Biochemist: The target is a Clostridium protein containing a helix-turn-helix type 11 domain. The binder is a 71-residue minibinder.

Target: MVYINSRCKKILEMLLNAEYYTSLKQITEELGVSKRSIYYDICKLNEWLTYYNVSELEIIRGKGIIISKKDKQKINMIVY

Starting binder: QEELFLLSEKEKKIIEKVMDELEKIYEEYKKKSKGDDSEFMKKVEEIIGKKADEKFSQRIFKNYVKLLLAD

This is the structural model for those sequences.
């Protein structure tokens, strides 16, 4: 089983619970960390997602990050 | 259980140096009231192109630029 750290899990939880895009500002404010730290976490999450045959996180200019409903279902089966 | 993504201190320093340059160009682009994406992307490709023959793929840096633009 592939492991991700607690901060990555918190970002994933934010994205799974969001109905719309989650802005980078929302994540940095919630976690109290830099944009650069969030990027490293996203890279780790993308590696984890790819291991489980899930699409990488979608990053949309001027909006933020989103997980499709289909991918949310796949992730929930892995985590929960 | 192991993390999928690990960086050595040397690798991290190289990445952060490139990120510093990309951030400088991004801040300059933001100062223009109506930025021309083509000029910004040209500077980005120049910086990333210098690192094309290193261990890291250009994808790492292109994705960071995408994150900066998502703000």
């Amino acid at each position: 089983m592939v492991y991700i750290n607690s901060r990555c899990k918190k970002i994933l939880e934010m994205l799974l619970n969001a109905e719309y895009y989650t802005s980078l500002k929302q994540i940095t404010e919630e976690l109290g960390v830099s944009k650069r730290s969030i990027y490293y976490d996203i890279c780790k999450l993308n590696e984890w997602l790819t291991y489980y045959n899930v699409s990488e996180l979608e990053i949309i200019r001027g909006k933020g990050i989103i997980i499709s409903k289909k991918d949310k279902q796949k992730i929930n089966m892995i985590v929960y | 259980q192991e993390e999928l993504f690990l960086l050595s201190e040397k690798e991290k320093k190289i990445i952060e140096k490139v990120m510093d340059e990309l951030e400088k160009i991004y801040e300059e682009y933001k100062k223009k009231s109506k930025g021309d994406d083509s000029e910004f992307m040209k500077k980005v490709e120049e910086i990333i192109g210098k690192k094309a023959d290193e261990k890291f793929s250009q994808r790492i840096f292109k994705n960071y630029v995408k994150l900066l633009l998502a703000d």

What is the site like?

Structural biologist: It spans helices, strands and loops, mixing aromatic and aliphatic side chains with charged ones. Every structure and binding verdict here is computed, not measured.

Biochemist: Each trial alters the reference, the best binder so far. Does p.Ala70Tyr make a stronger or weaker candidate?

Structural biologist: Weaker, the prediction suggests. Ala70, ending helix 3, makes a backbone hydrogen bond with target Lys63. Tyrosine rests against target Arg61 instead, while the binder's Tyr29 and Leu69 lose that arginine. The ring may crowd its neighbours.

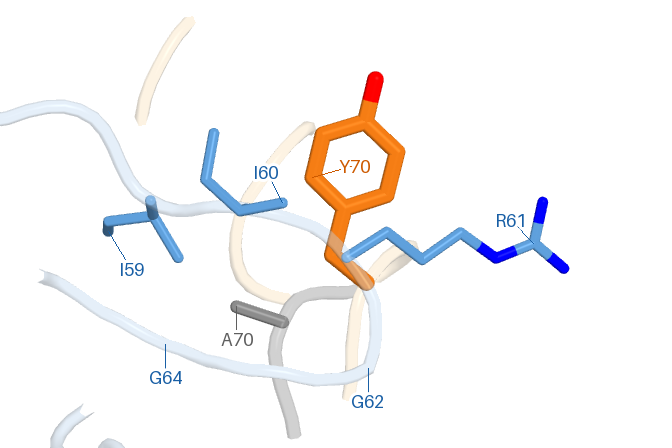
Position 70 in p.Ala70Tyr near target Ile59, Arg61 and Gly62, with the old side chain gray, the new orange and target residues blue. Throughout, dashed lines are the polar contacts of just the one model drawn; some don't hold up in repeat predictions, and the text doesn't count them.

Biochemist: Should p.Glu23Arg keep, gain or lose binding?

Structural biologist: It is predicted to lose binding. Glu23, in helix 1, forms a salt bridge with target Arg36. Arginine finds no lasting partner, probably because a positive charge cannot replace that attraction.

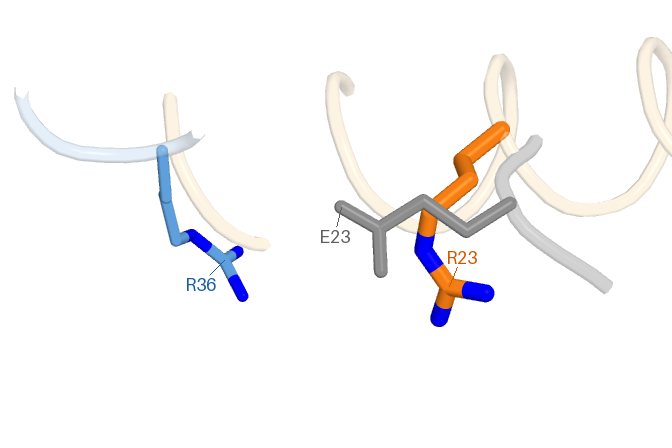
The p.Glu23Arg substitution beside target Arg36.

Biochemist: Does p.Tyr29Lys gain or lose affinity?

Structural biologist: Neither; predicted affinity is conserved, and the reference stays. This helix 1 tyrosine hydrogen-bonds to target Arg61, whereas lysine puts a like charge nearby. Apparently that bond matters little.

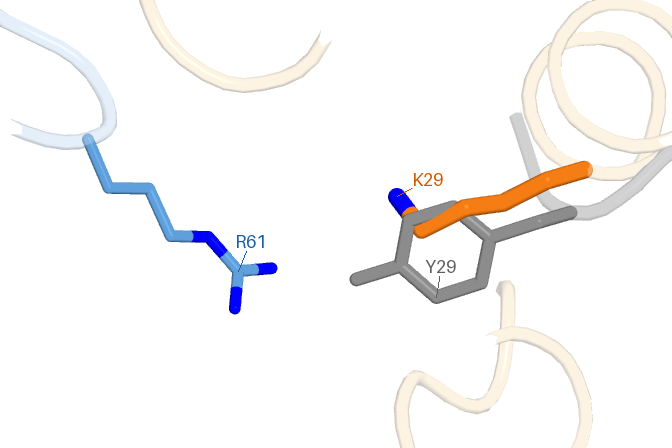
The p.Tyr29Lys substitution beside target Arg61.

Biochemist: How would you classify p.Phe61Lys with p.Asn63Ser?

Structural biologist: As affinity-reducing, in the model. In helix 3, Phe61 grazes target Tyr39, while lysine makes no stable contact. Asn63 lies against that same tyrosine, but serine meets target Cys43 instead. Covering less of Tyr39 may hurt, though neither substitution is isolated.

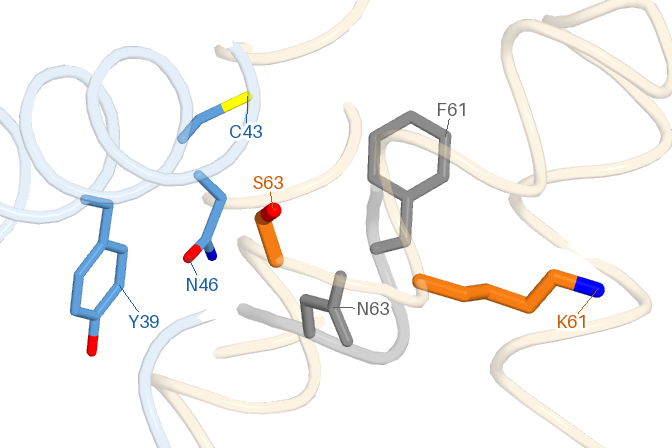
The p.Phe61Lys and p.Asn63Ser substitutions with target Tyr39, Cys43 and Asn46.

Biochemist: How does p.Tyr64Trp stack up against the reference?

Structural biologist: Roughly level in predicted binding, so it is not kept. Tyr64, in helix 3, sits against target Tyr39, and tryptophan reaches target Arg36 too. The larger ring seems to fit without helping.

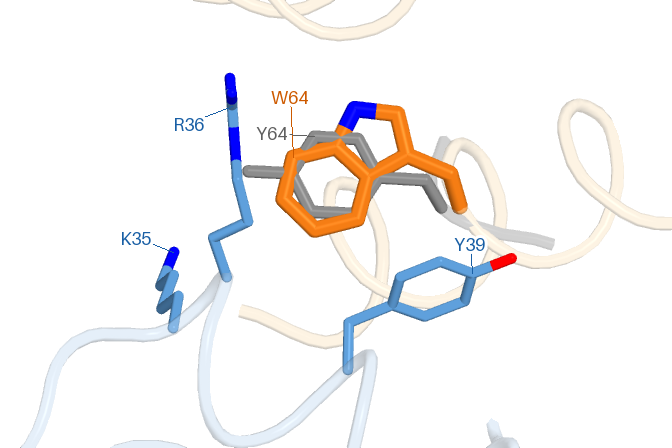
The p.Tyr64Trp substitution with target Lys35, Arg36 and Tyr39.

Biochemist: Is p.Glu23Ala a stronger or weaker candidate?

Structural biologist: Weaker, by prediction. Alanine cannot form the salt bridge to target Arg36, and the complex has no reliable pose. Since merely removing the acid hurts, repulsion is probably not the whole explanation for the arginine result.

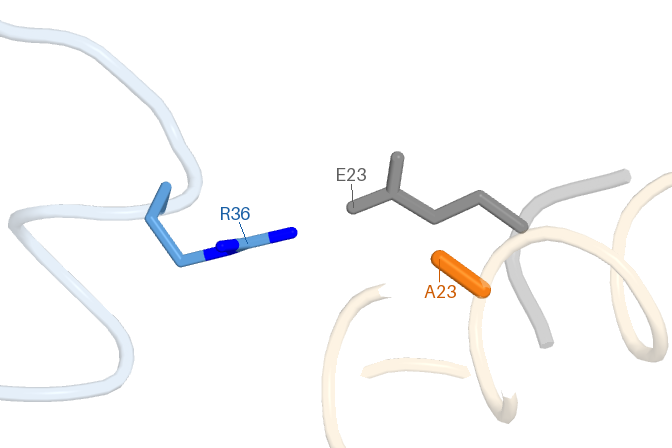
The p.Glu23Ala substitution near target Arg36.

Biochemist: What is expected of p.Glu3Pro with p.Leu69Tyr?

Structural biologist: A likely loss of binding. Glu3, in the opening loop, has no steady partner, and proline only brushes target Glu47. In helix 3, Tyr69 keeps leucine's contact with target Arg61 and backbone bond to target Gly62. The binder's Tyr29 loses its hydrogen bond, but that seemed dispensable, so the contacts leave this unexplained.

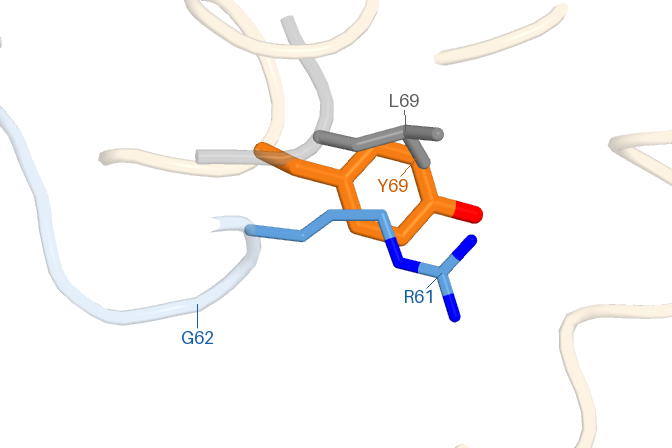
The p.Leu69Tyr substitution with target Arg61 and Gly62.

Biochemist: Does p.Asp71Gln gain or lose affinity?

Structural biologist: It gains predicted affinity and becomes the reference. The terminal Asp71 forms a salt bridge with target Lys35. Glutamine instead settles against target Leu24, and the binder's Leu68 now meets Lys35. A neutral side chain may suit this partly hydrophobic spot better.

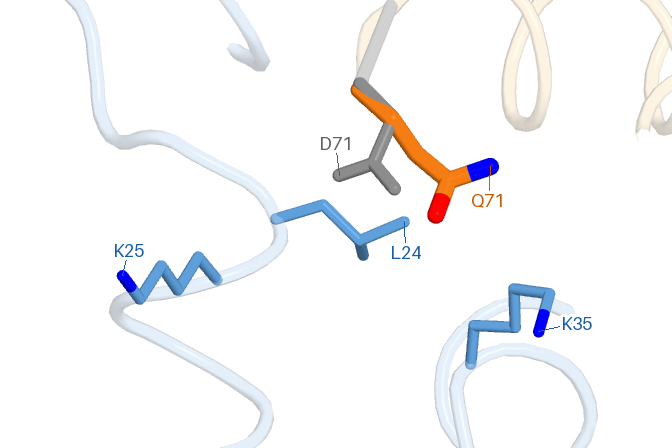
The p.Asp71Gln substitution with target Leu24, Lys25 and Lys35.

Biochemist: Is p.Leu67Tyr enhancing, reducing or neutral?

Structural biologist: The model calls it affinity-reducing. Leu67, in helix 3, nestles against target Leu24 and Tyr39. Tyrosine adds target Ile59 and Lys35, hydrogen-bonding to the latter's backbone. However, the binder's Leu69 and Ala70 lose their backbone bonds to target Gly62 and Lys63, suggesting that the ring displaces the helix end.

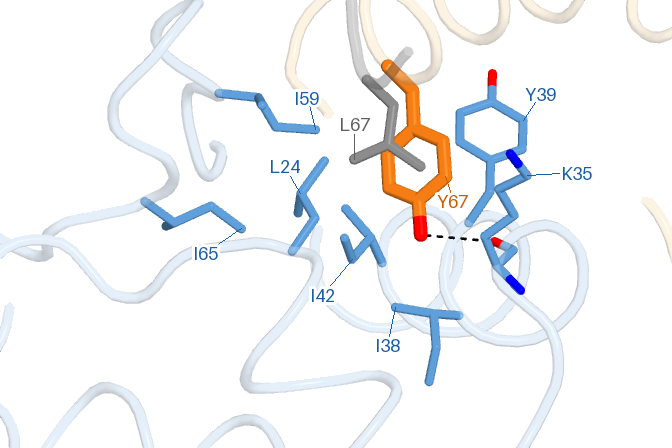
The p.Leu67Tyr substitution among target Leu24, Lys35, Tyr39 and Ile59.

Biochemist: Where does p.Asn63Leu stand against the reference?

Structural biologist: Ahead in predicted binding, and it is carried forward. Asparagine touches only target Tyr39, whereas leucine also reaches target Ile42, Cys43 and Ile59. A nonpolar side chain plausibly fills this hydrophobic patch better. Elsewhere, the binder's Ile15 replaces Met19 against target Tyr40, and its Gln71 leaves target Leu24.

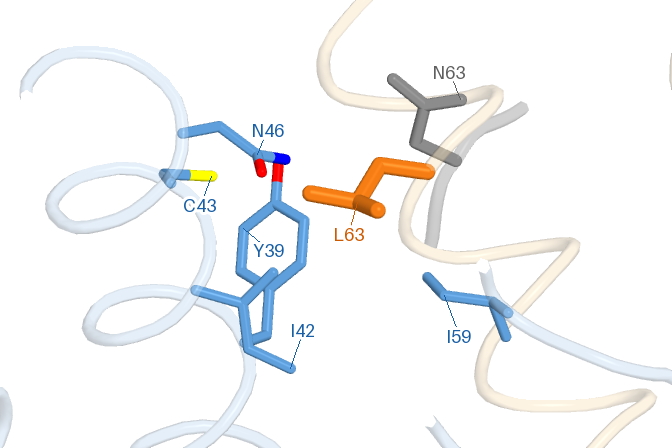
The p.Asn63Leu substitution among target Tyr39, Ile42, Cys43 and Ile59.

Biochemist: Would p.Met19Leu with p.Glu54Lys be stronger or weaker?

Structural biologist: Stronger, the model suggests, so both enter the reference. In helix 1, Leu19 keeps methionine's contacts with target Arg36 and Tyr39. Loop position 54 has no steady partner either way. The binder's Glu16 gains packing against target Arg36 and Tyr40, and its Tyr64 hydrogen-bonds to Arg36. The fit there may be snugger, but neither substitution can be credited alone.

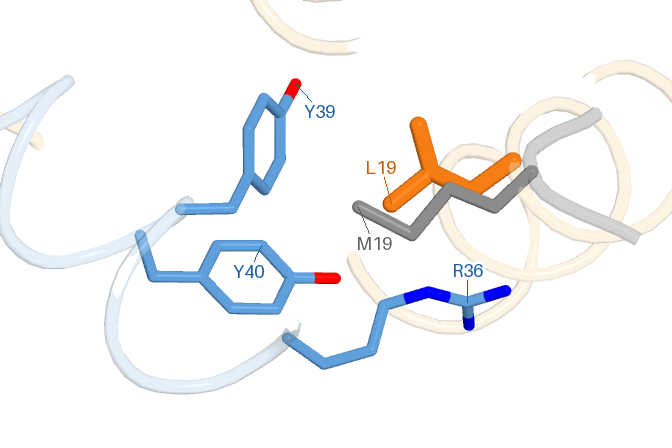
The p.Met19Leu substitution with target Arg36, Tyr39 and Tyr40.

Biochemist: On this reference, should p.Leu67Tyr keep, gain or lose binding?

Structural biologist: It is predicted to lose a great deal. Leu67 now touches target Leu24, Tyr39 and Ile59. Tyrosine keeps Leu24 and hydrogen-bonds to target Lys35, but gives up the other two. Both trials suggest that the ring is too bulky here.

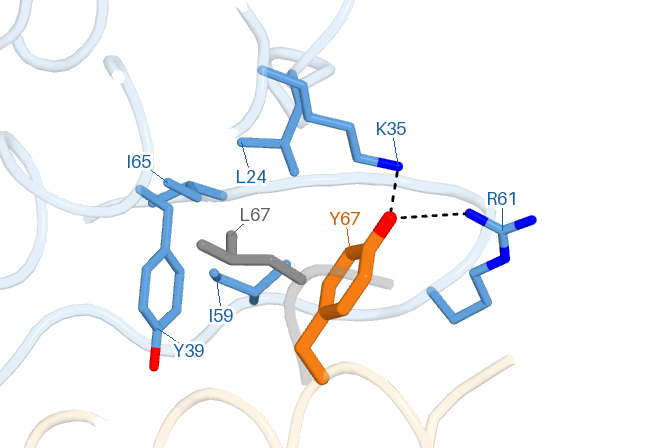
The p.Leu67Tyr substitution with target Leu24, Lys35, Tyr39 and Ile59.

Biochemist: What does p.Glu3Met do to affinity?

Structural biologist: Predicted affinity holds steady, and the reference stands. Glu3 skims target Tyr3, while methionine leans on target Val2. This loop contact is probably too peripheral to matter.

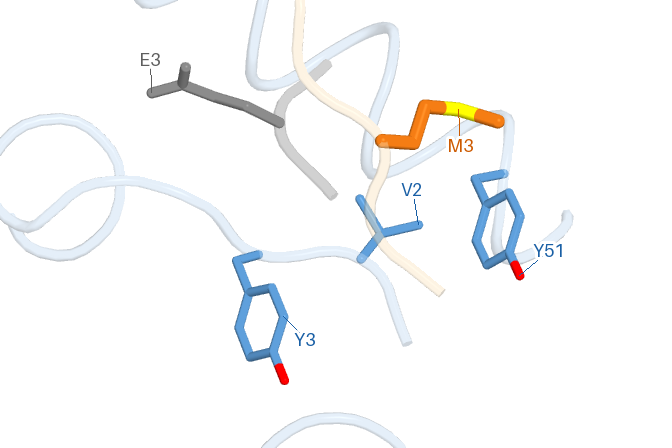
The p.Glu3Met substitution near target Val2, Tyr3 and Tyr51.

Biochemist: How do you classify p.Ile15Leu with p.Glu23Asp?

Structural biologist: As reducing computed affinity. In helix 1, position 15 still meets target Tyr40, and position 23 still pairs with target Arg36. Yet the binder's Phe5, Leu7 and Glu16 lose packing against target Lys44, Tyr40 and Arg36, respectively. The altered branching or the shorter acid could shift the helix.

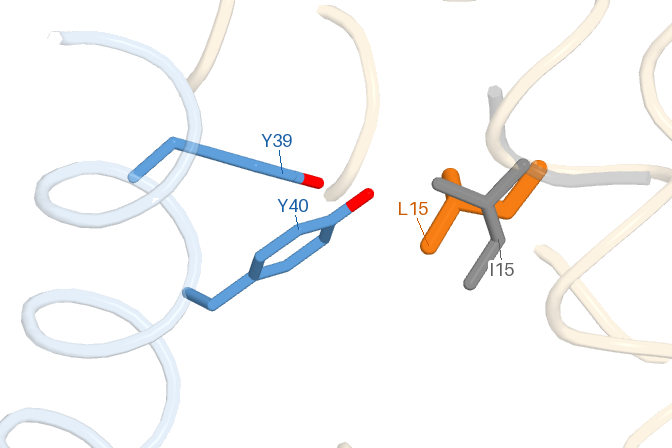
The p.Ile15Leu substitution with target Tyr39 and Tyr40.

Biochemist: How does p.Phe5Ala with p.Glu23Asp compare?

Structural biologist: Far behind in predicted binding, with no trustworthy pose. Phe5, in the opening loop, lies across target Cys43, Lys44 and Glu47, with a backbone hydrogen bond to the last. Alanine cannot cover that surface. Since Asp23 kept its salt bridge in the previous trial, I suspect the missing ring, though it is not tested alone.

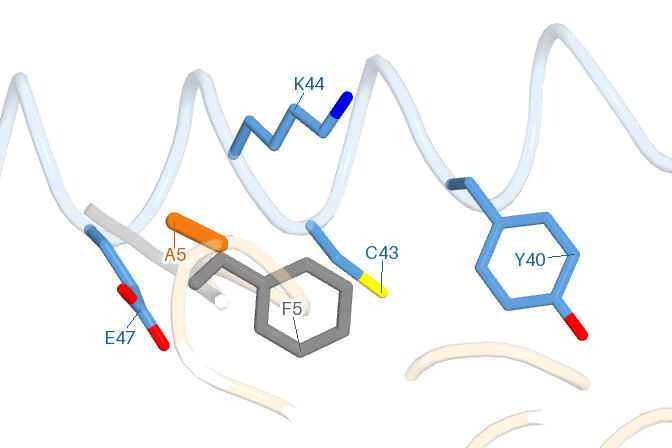
The p.Phe5Ala variant laid onto the reference pose, near target Cys43, Lys44 and Glu47.

Biochemist: Is p.Phe56Val a stronger or weaker candidate?

Structural biologist: Weaker, the prediction says. Neither side chain at this helix 3 position steadily touches the target, yet the binder's Leu7 and Glu16 lose packing against target Tyr40 and Arg36, respectively. Phenylalanine may support the binder's own fold, and valine is also a poorer helix former.

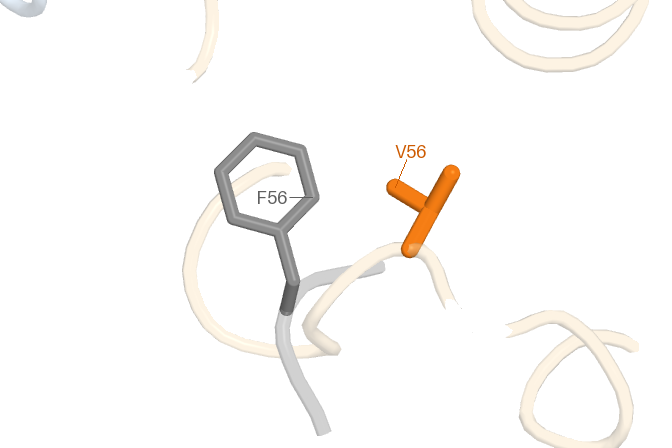
The p.Phe56Val substitution, with the old binder laid onto the new pose and no target residue close enough to draw.

Biochemist: Which design comes out best?

Structural biologist: The one carrying p.Met19Leu, p.Glu54Lys, p.Asn63Leu and p.Asp71Gln. Its predicted binding is far better than the starting binder's, with a confidently modelled interface.

Final binder: QEELFLLSEKEKKIIEKVLDELEKIYEEYKKKSKGDDSEFMKKVEEIIGKKADKKFSQRIFKLYVKLLLAQ

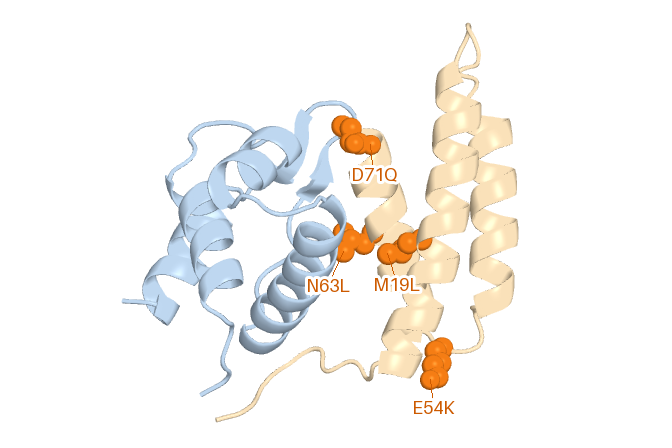
The final complex, with the target pale blue, the binder pale orange and substituted side chains as orange spheres.

Biochemist: What does this target want from a binder?

Structural biologist: The predictions favor leucines at binder positions 63 and 67, covering the hydrophobic surface around target Tyr39 and Ile59, with Leu19 and Tyr64 alongside. They favor glutamate at 23, joining the binder's Glu16 and Asp20 around target Arg36. At the binder's ends, they favor neutral Gln71, which now hydrogen-bonds to target Lys35, and probably an aromatic ring at 5.

They argue against removing or reversing the charge at binder position 23, shrinking its Phe56, or placing tyrosine at 67 or 70, where it can cost backbone bonds to the target's loop and strand around Gly62 and Lys63.